# Reading a minibinder's interface with a cytochrome P450

The surface in question is a largely helical patch on a cytochrome P450 from Streptomyces boncukensis, where valines, an isoleucine and a phenylalanine lie among positively charged side chains. A 94-residue minibinder is modelled against it. Every structure and binding effect here is computed, not measured.

Target sequence, possibly a single domain: MTLMTIPEDPHMRARRDVTAALLLAEHQPGPDPTARALCRLRADVAELLPEAQQAAERLPADTRRRDVGLSSVAFARRLLRTGPTGSPADRLRIWAKTTTVLLTYTERKGP

Starting binder: PSPPVRAFLRALRRRPDGTIDYGAVFQALAYIPPRRISPASARALLNATPETLRSTIAAAFGVTDDDDLDSLDSLDDDDDVEAIKFLLEDFFRR

In silico complex, binder last:
């Protein structure tokens, strides 16, 4: 019987990457671990973005939750273009928190 | 208050059409370090009711100036209160 490798769920990977980045930010990260964590979170945000946008767009018009979702997507797009400013710890936290909000929208169970 | 906190307070001010710019709010909160507020303040934000949210924010961020306190008057709509609480919970959860 051949064991098949199942691709990791992008949402679970993103949550793991968020947790790792926040932990790294607490411990004065060196440049190499920081760059790798940022690279992973950037990829996670890019992958989650279309799904988060679609999820936000399906929310009822004129709701605050929809406005927040679309605003969060717009912020994430800006992050992908120009990156955040600040210390290495700040950048890790900004990417991690942005990823977390996108995950919240992609994991929402309907209205 | 620090520049990111001041940006957050200014973002809470309603635009001329009566709405809050949630993009500006998100951006301001993203740049506030989570350790800027105490663990007790973080818990208070998570447990705030619509009636207590204004004072809880003021206490958590050390807001004392009258113009800054006036920015919190925008929290007079239950839908906006819930949206702001959602963002605060996300950014300051410990």
């Amino acid at each position: 019987m051949t064991l098949m490798t199942i691709p990791e769920d992008p949402h679970m990977r993103a949550r793991r990457d968020v947790t790792a980045a926040l932990l790294l930010a607490e411990h004065q990260p060196g440049p190499d671990p920081t760059a790798r964590a940022l690279c992973r979170l950037r990829a996670d945000v890019a992958e989650l973005l279309p799904e988060a946008q679609q999820a936000a767009e399906r929310l009822p018009a004129d709701t605050r939750r929809r406005d927040v979702g679309l605003s969060s997507v717009a912020f994430a797009r800006r992050l992908l273009r120009t990156g955040p400013t600040g210390s290495p710890a700040d950048r890790l936290r900004i990417w991690a928190k942005t990823t977390t909000v996108l995950l919240t929208y992609t994991e929402r169970k309907g209205p | 208050p620090s520049p990111p906190v001041r940006a957050f307070l200014r973002a809470l001010r309603r635009r001329p059409d009566g709405t809050i710019d949630y993009g500006a709010v998100f951006q301001a909160l993203a740049y506030i370090p989570p350790r800027r507020i105490s663990p007790a303040s973080a818990r208070a934000l998570l447990n705030a009711t619509p009636e207590t949210l204004r004072s809880t924010i003021a206490a958590a961020f050390g807001v004392t100036d009258d113009d800054d306190l006036d920015s919190l008057d925008s929290l007079d709509d239950d839908d906006d209160v819930e949206a702001i609480k959602f963002l605060l919970e996300d950014f300051f959860r410990r």

Binder helix 2 lays Y22, F26, Q27, A30 and Y31 across target V68, F75 and I94. Helix 6 runs from target R64 to K97. Each step mutates the incumbent, the best binder so far, and mutations carry forward only where stated.

## Step 1

Does changing F to E at position 26 and A to Y at position 30 weaken or strengthen binding?

Prediction: It weakens greatly. In the incumbent, F26 rests against target S72, F75, T98 and V101, and A30 against I94. The variant cannot be placed reliably. Burying a charge or crowding helix 2 could be responsible.

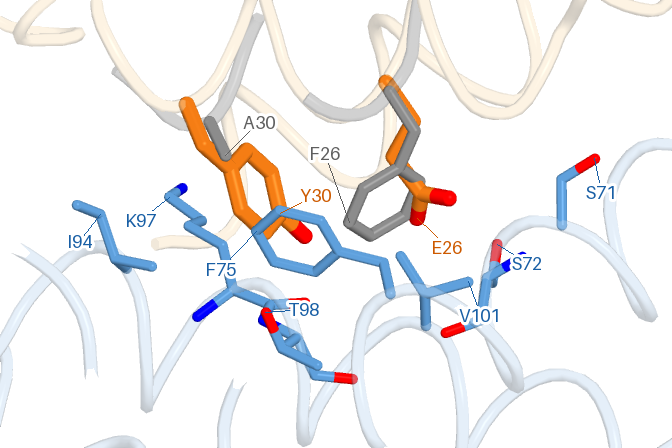
F to E at position 26 and A to Y at position 30, overlaid on the earlier pose, with old side chains gray, new ones orange and target residues, including F75 and I94, blue. Dashes in these pictures mark polar contacts in a single prediction; the text counts only contacts that most of the models share.

## Step 2

Is the variant with P to A at position 34 and D to N at position 80 a weaker or stronger partner?

Prediction: Weaker, it appears. Loop residue 34 now only grazes target R93, and neutral N80 loses the aspartate's salt bridge to target R64. The binder shifts, and its D79 takes over another bridge to R64 from D77. Either mutation may contribute.

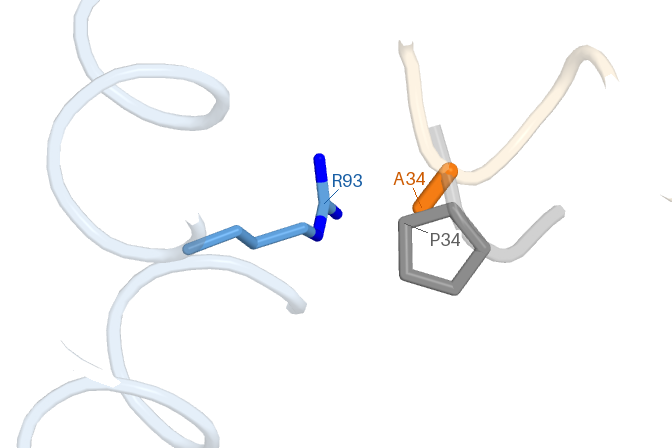
P to A at position 34, beside target R93.

## Step 3

If the incumbent acquires Q to L at position 27 and A to L at position 30, which way does binding move?

Prediction: Sharply downward, most likely. Binder Q27 lies against target F75 and hydrogen-bonds to R78, whereas the variant finds no credible placement. Leucine cannot make that bond and may be too bulky at position 30.

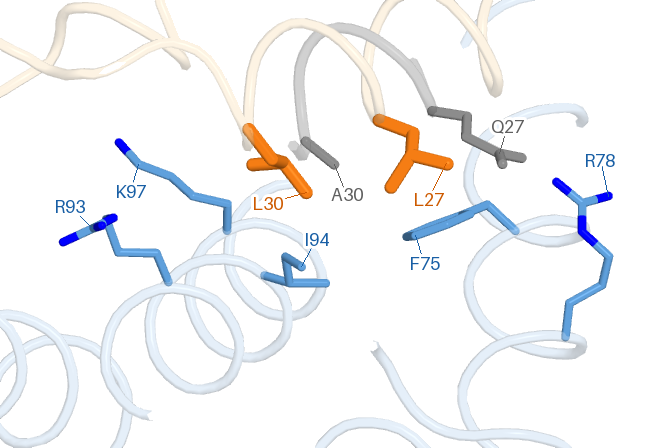
Q to L at position 27 and A to L at position 30, near target F75, R78 and I94.

## Step 4

Does changing D to L at position 80 and R to K at position 93 weaken or strengthen binding?

Prediction: It weakens substantially. Leucine cannot form a salt bridge with target R64, and binder residue 93 loses its faint touch on target K97. Lost charge pairing is a plausible cause, despite a new hydrogen bond from binder Y22 to target R64.

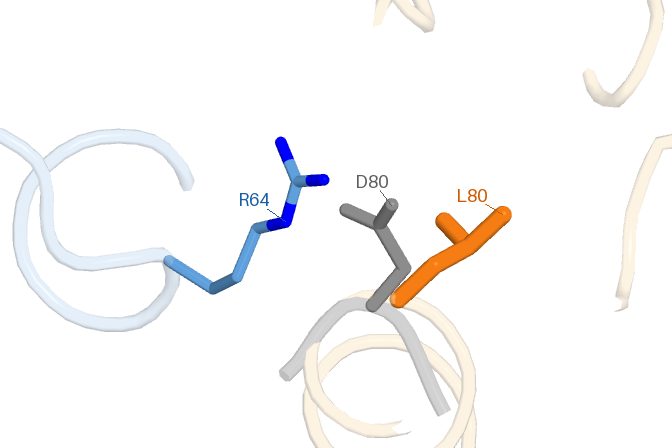
D to L at position 80, beside target R64.

## Step 5

Is the variant with F to T at position 26 and Q to W at position 27 a weaker or stronger partner?

Prediction: Much weaker, it appears. T26 reaches only target F75, while W27 leans on target F75 and R78 without glutamine's hydrogen bond. Binder D90 also loses its backbone hydrogen bond to target K97. The two mutations' effects cannot be separated.

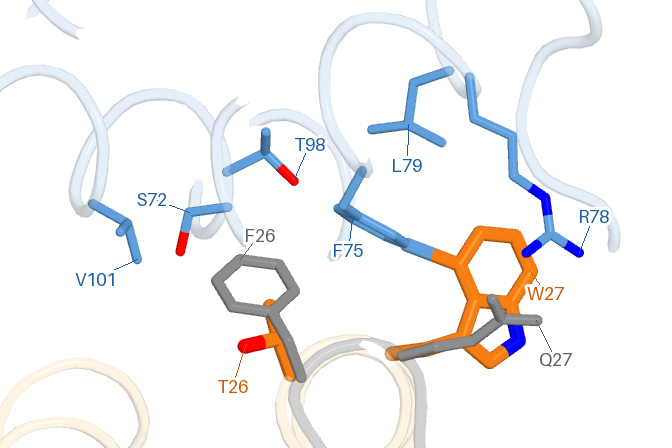
F to T at position 26 and Q to W at position 27, near target F75 and R78.

## Step 6

Suppose the incumbent takes F to V at position 26 and A to G at position 30. Where does binding go?

Prediction: Probably nowhere. V26 keeps only target F75 and G30 offers little contact, but binder L29, Y31 and P33 gain packing that may compensate. Valine and threonine touch the same residue, so reduced packing at position 26 alone seems insufficient to explain step 5.

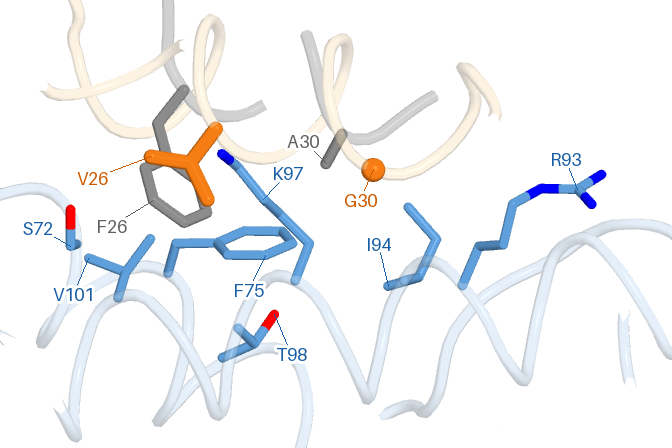
F to V at position 26 and A to G at position 30, near target F75 and I94.

## Step 7

Does changing A to V at position 83 and L to S at position 87 weaken or strengthen binding?

Prediction: It weakens severely. On helix 6, A83 meets target R64 and L87 covers target V68. No dependable arrangement emerges for the variant. Serine may remove useful hydrophobic cover, and valine suits helices less well than alanine.

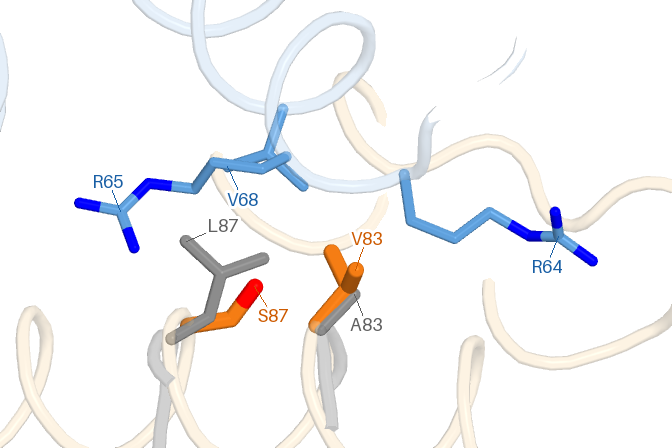
A to V at position 83 and L to S at position 87, overlaid on the earlier pose near target R64 and V68.

## Step 8

Is the variant with D to E at position 79 a weaker or stronger partner?

Prediction: Stronger, it appears, and it becomes the incumbent. On helix 6, D79 merely rests against target R64, whereas E79 adds a salt bridge. The charge is unchanged, so the extra methylene probably brings the carboxylate within better reach.

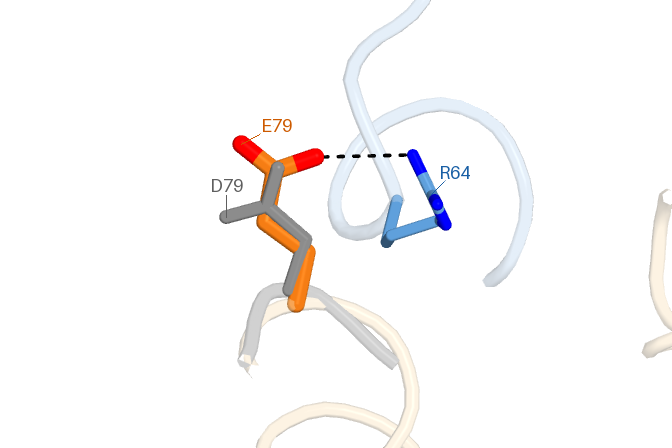
D to E at position 79, beside target R64.

## Step 9

If the incumbent acquires Y to R at position 31, which way does binding move?

Prediction: Far downward, most likely. Y31 nestles among target F75, P84, T85 and I94, hydrogen-bonding to the T85 backbone. Arginine retains only I94, and binder G23 and Q27 lose hydrogen bonds too. A flexible, charged chain seems a poor substitute for the ring.

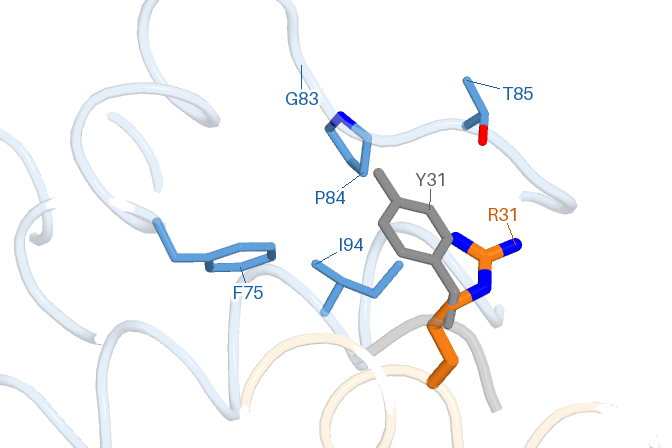
Y to R at position 31, among target F75, P84, T85 and I94.

## Step 10

Does changing F to W at position 26 and P to Y at position 34 weaken or strengthen binding?

Prediction: It weakens greatly. Local contacts do not explain this: W26 adds a hydrogen bond to target S72, and Y34 still meets target R93. Helix 6, however, loses interactions with target T104 and K97, perhaps because added bulk disturbs the fit.

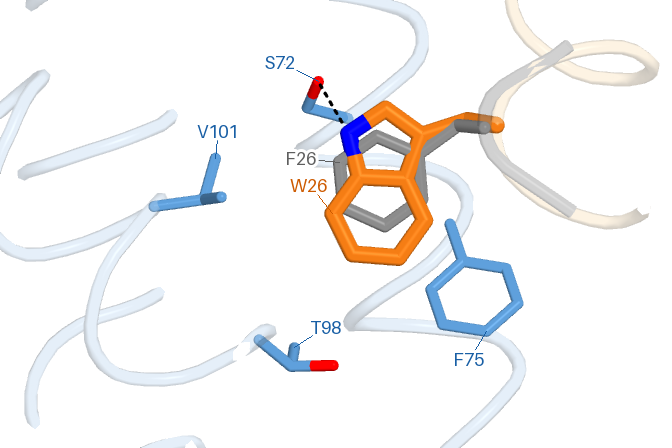
F to W at position 26, among target S72, F75, T98 and V101.

## Step 11

Is the variant with D to L at position 80 and L to N at position 87 a weaker or stronger partner?

Prediction: Far weaker, it appears. The mutations remove an acid paired with target R64 and a hydrophobic partner for target V68, leaving the binder's placement uncertain. This echoes steps 4 and 7 without isolating either position.

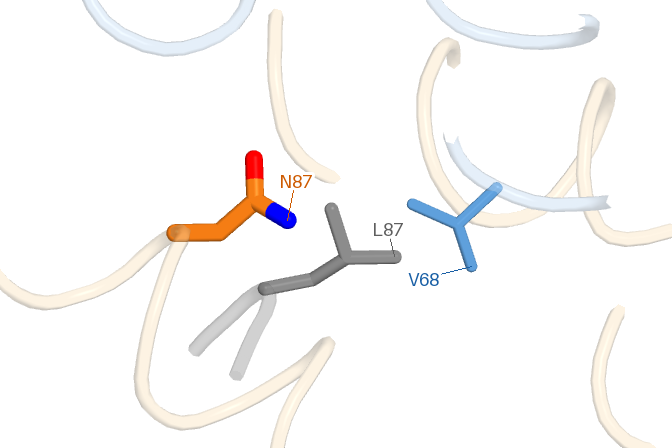
L to N at position 87, overlaid on the earlier pose beside target V68.

## Step 12

Suppose the incumbent takes D to E at position 77. Where does binding go?

Prediction: It probably stays flat. Loop residue D77 forms a salt bridge with target R64, while E77 makes no lasting contact. That bridge may be dispensable because binder E79 and D80 already engage the same arginine.

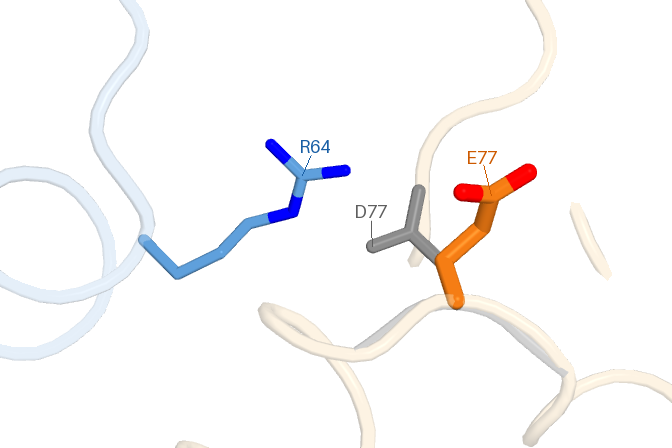
D to E at position 77, beside target R64.

## Step 13

Does changing Y to R at position 22 weaken or strengthen binding?

Prediction: It weakens drastically. Y22 lies across target D67 and V68, and with arginine there is no trustworthy model of the complex. Losing the ring, adding positive charge near target R64, or both may be responsible.

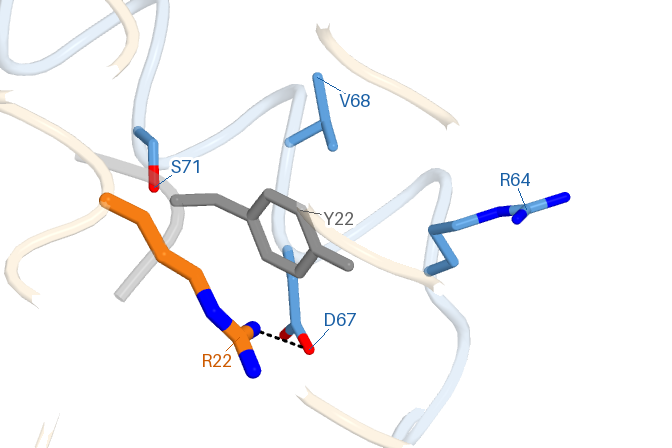
Y to R at position 22, near target R64, D67 and V68.

## Step 14

Is the variant with Y to N at position 22 and D to E at position 90 a weaker or stronger partner?

Prediction: Much weaker, it appears. N22 touches target V68 and hydrogen-bonds to D67. E90 keeps target V101 but loses the backbone hydrogen bond to K97, and binder E79 loses its salt bridge. The new polar contact apparently cannot offset the other changes.

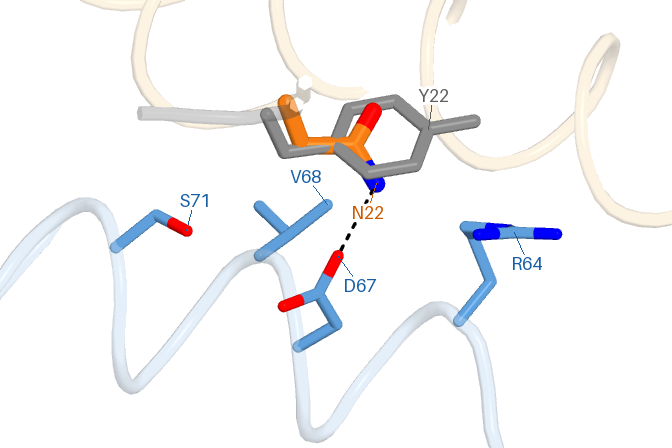
Y to N at position 22, near target D67 and V68.

## Step 15

If the incumbent acquires F to I at position 26 and R to K at position 36, which way does binding move?

Prediction: Upward, most likely, and both mutations carry forward. I26 keeps target S72 and F75 while trading V101 for S71, and binder R93 gains a backbone hydrogen bond to target K97. Loop residue 36 has no persistent contact in either form, so isoleucine's compact hydrophobic shape is a plausible but unisolated cause.

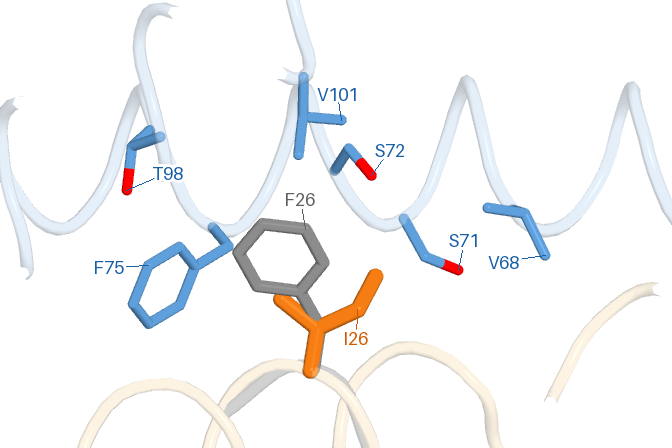
F to I at position 26, near target S71, S72, F75 and V101.

## Step 16

Does changing Y to R at position 31 and D to A at position 73 weaken or strengthen binding?

Prediction: It weakens greatly. R31 preserves the hydrogen bond to the target T85 backbone, but packs only against I94. Residue 73, on helix 5, has no stable target contact either way. Together with step 9, this suggests the bond cannot replace the ring's packing.

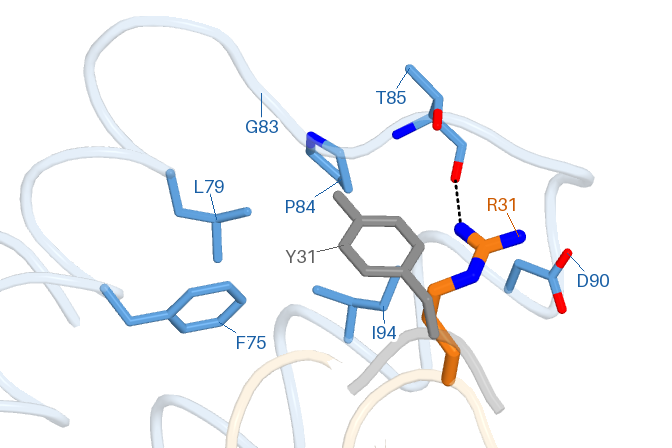
Y to R at position 31, near target F75, P84, T85 and I94.

## Step 17

Is the variant with I to L at position 20 and Y to P at position 22 a weaker or stronger partner?

Prediction: Far weaker, it appears. Loop residue 20 goes from brushing target D67 to lying against R64 and V68, while P22 meets target V68, S71 and S72. However, the binder shifts, I26 leaves those serines, and Q27 loses its hydrogen bond to target R78. Proline may reseat helix 2 unfavorably.

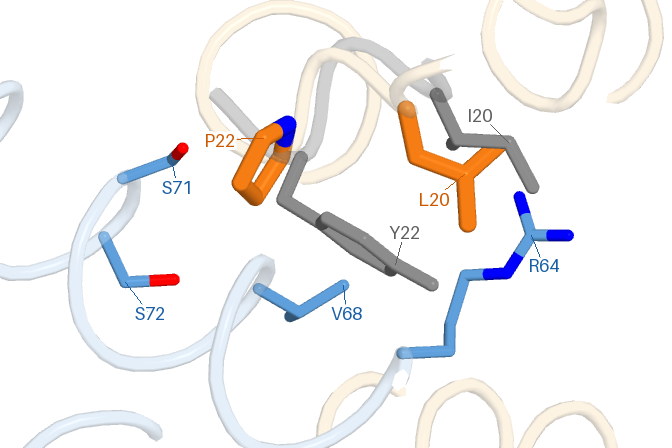
I to L at position 20 and Y to P at position 22, near target R64, V68 and S71, with the old binder overlaid on the new pose.

## Step 18

Suppose the incumbent takes R to E at position 35 and D to T at position 90. Where does binding go?

Prediction: Upward, most likely, and both mutations are kept. Loop residue 35, previously unengaged, forms a salt bridge with target R93. T90 retains target V101, adds T100 and restores this position's backbone hydrogen bond to K97. Charge complementarity and closer packing could each contribute.

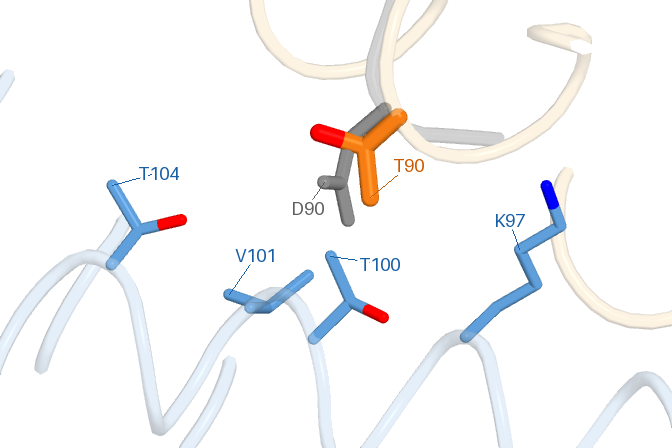
D to T at position 90, near target K97, T100 and V101.

## Step 19

Does changing A to I at position 83 and F to Y at position 91 weaken or strengthen binding?

Prediction: Neither; it holds about steady, and the incumbent stays. I83 presses against target R64, R65 and V68, where alanine makes little contact, but binder F86 and L87 lose V68. Either ring at position 91 meets target K97. Packing seems to be merely redistributed.

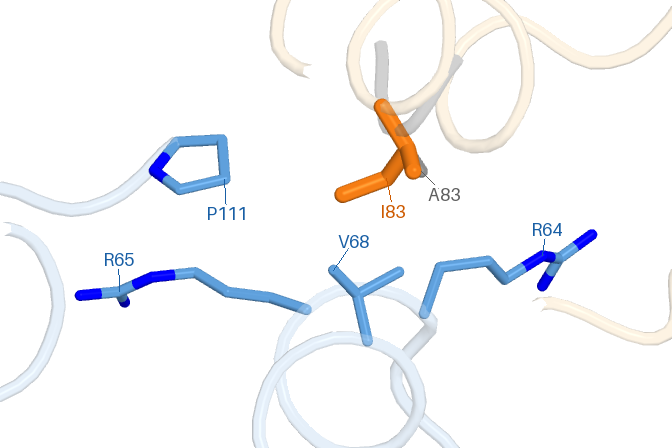
A to I at position 83, near target R64, R65 and V68.

## What the predictions favor

The best design comes from step 18 and is predicted to bind far better than the start. It carries F to I at position 26, R to E at position 35, R to K at position 36, D to E at position 79 and D to T at position 90.

Final binder: PSPPVRAFLRALRRRPDGTIDYGAVIQALAYIPPEKISPASARALLNATPETLRSTIAAAFGVTDDDDLDSLDSLDDDEDVEAIKFLLETFFRR

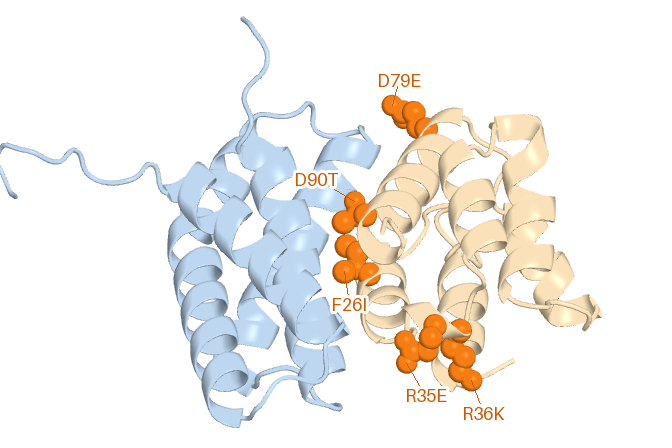
The final complex, with the target pale blue, the binder pale orange and side chains that differ from the start as orange spheres.

On helix 2, the predictions favor tyrosine at position 22 against target D67 and V68, and at position 31 against target P84, T85 and I94. Between them, compact hydrophobic I26 joins Q27 and small A30 around target F75. On helix 6, hydrophobic F86 and L87 cover target V68, while T90 meets target K97, T100 and V101.

They also favor acids facing the target's arginines: E79 and D80 at R64, and E35 at R93. Among the retained mutations, only the one at position 79 is tested alone.

The predictions argue most directly against arginine in place of either tyrosine. Paired mutations further caution against removing the charge at position 80, making position 87 polar, enlarging position 30, or putting a charged, polar or oversized side chain at position 26.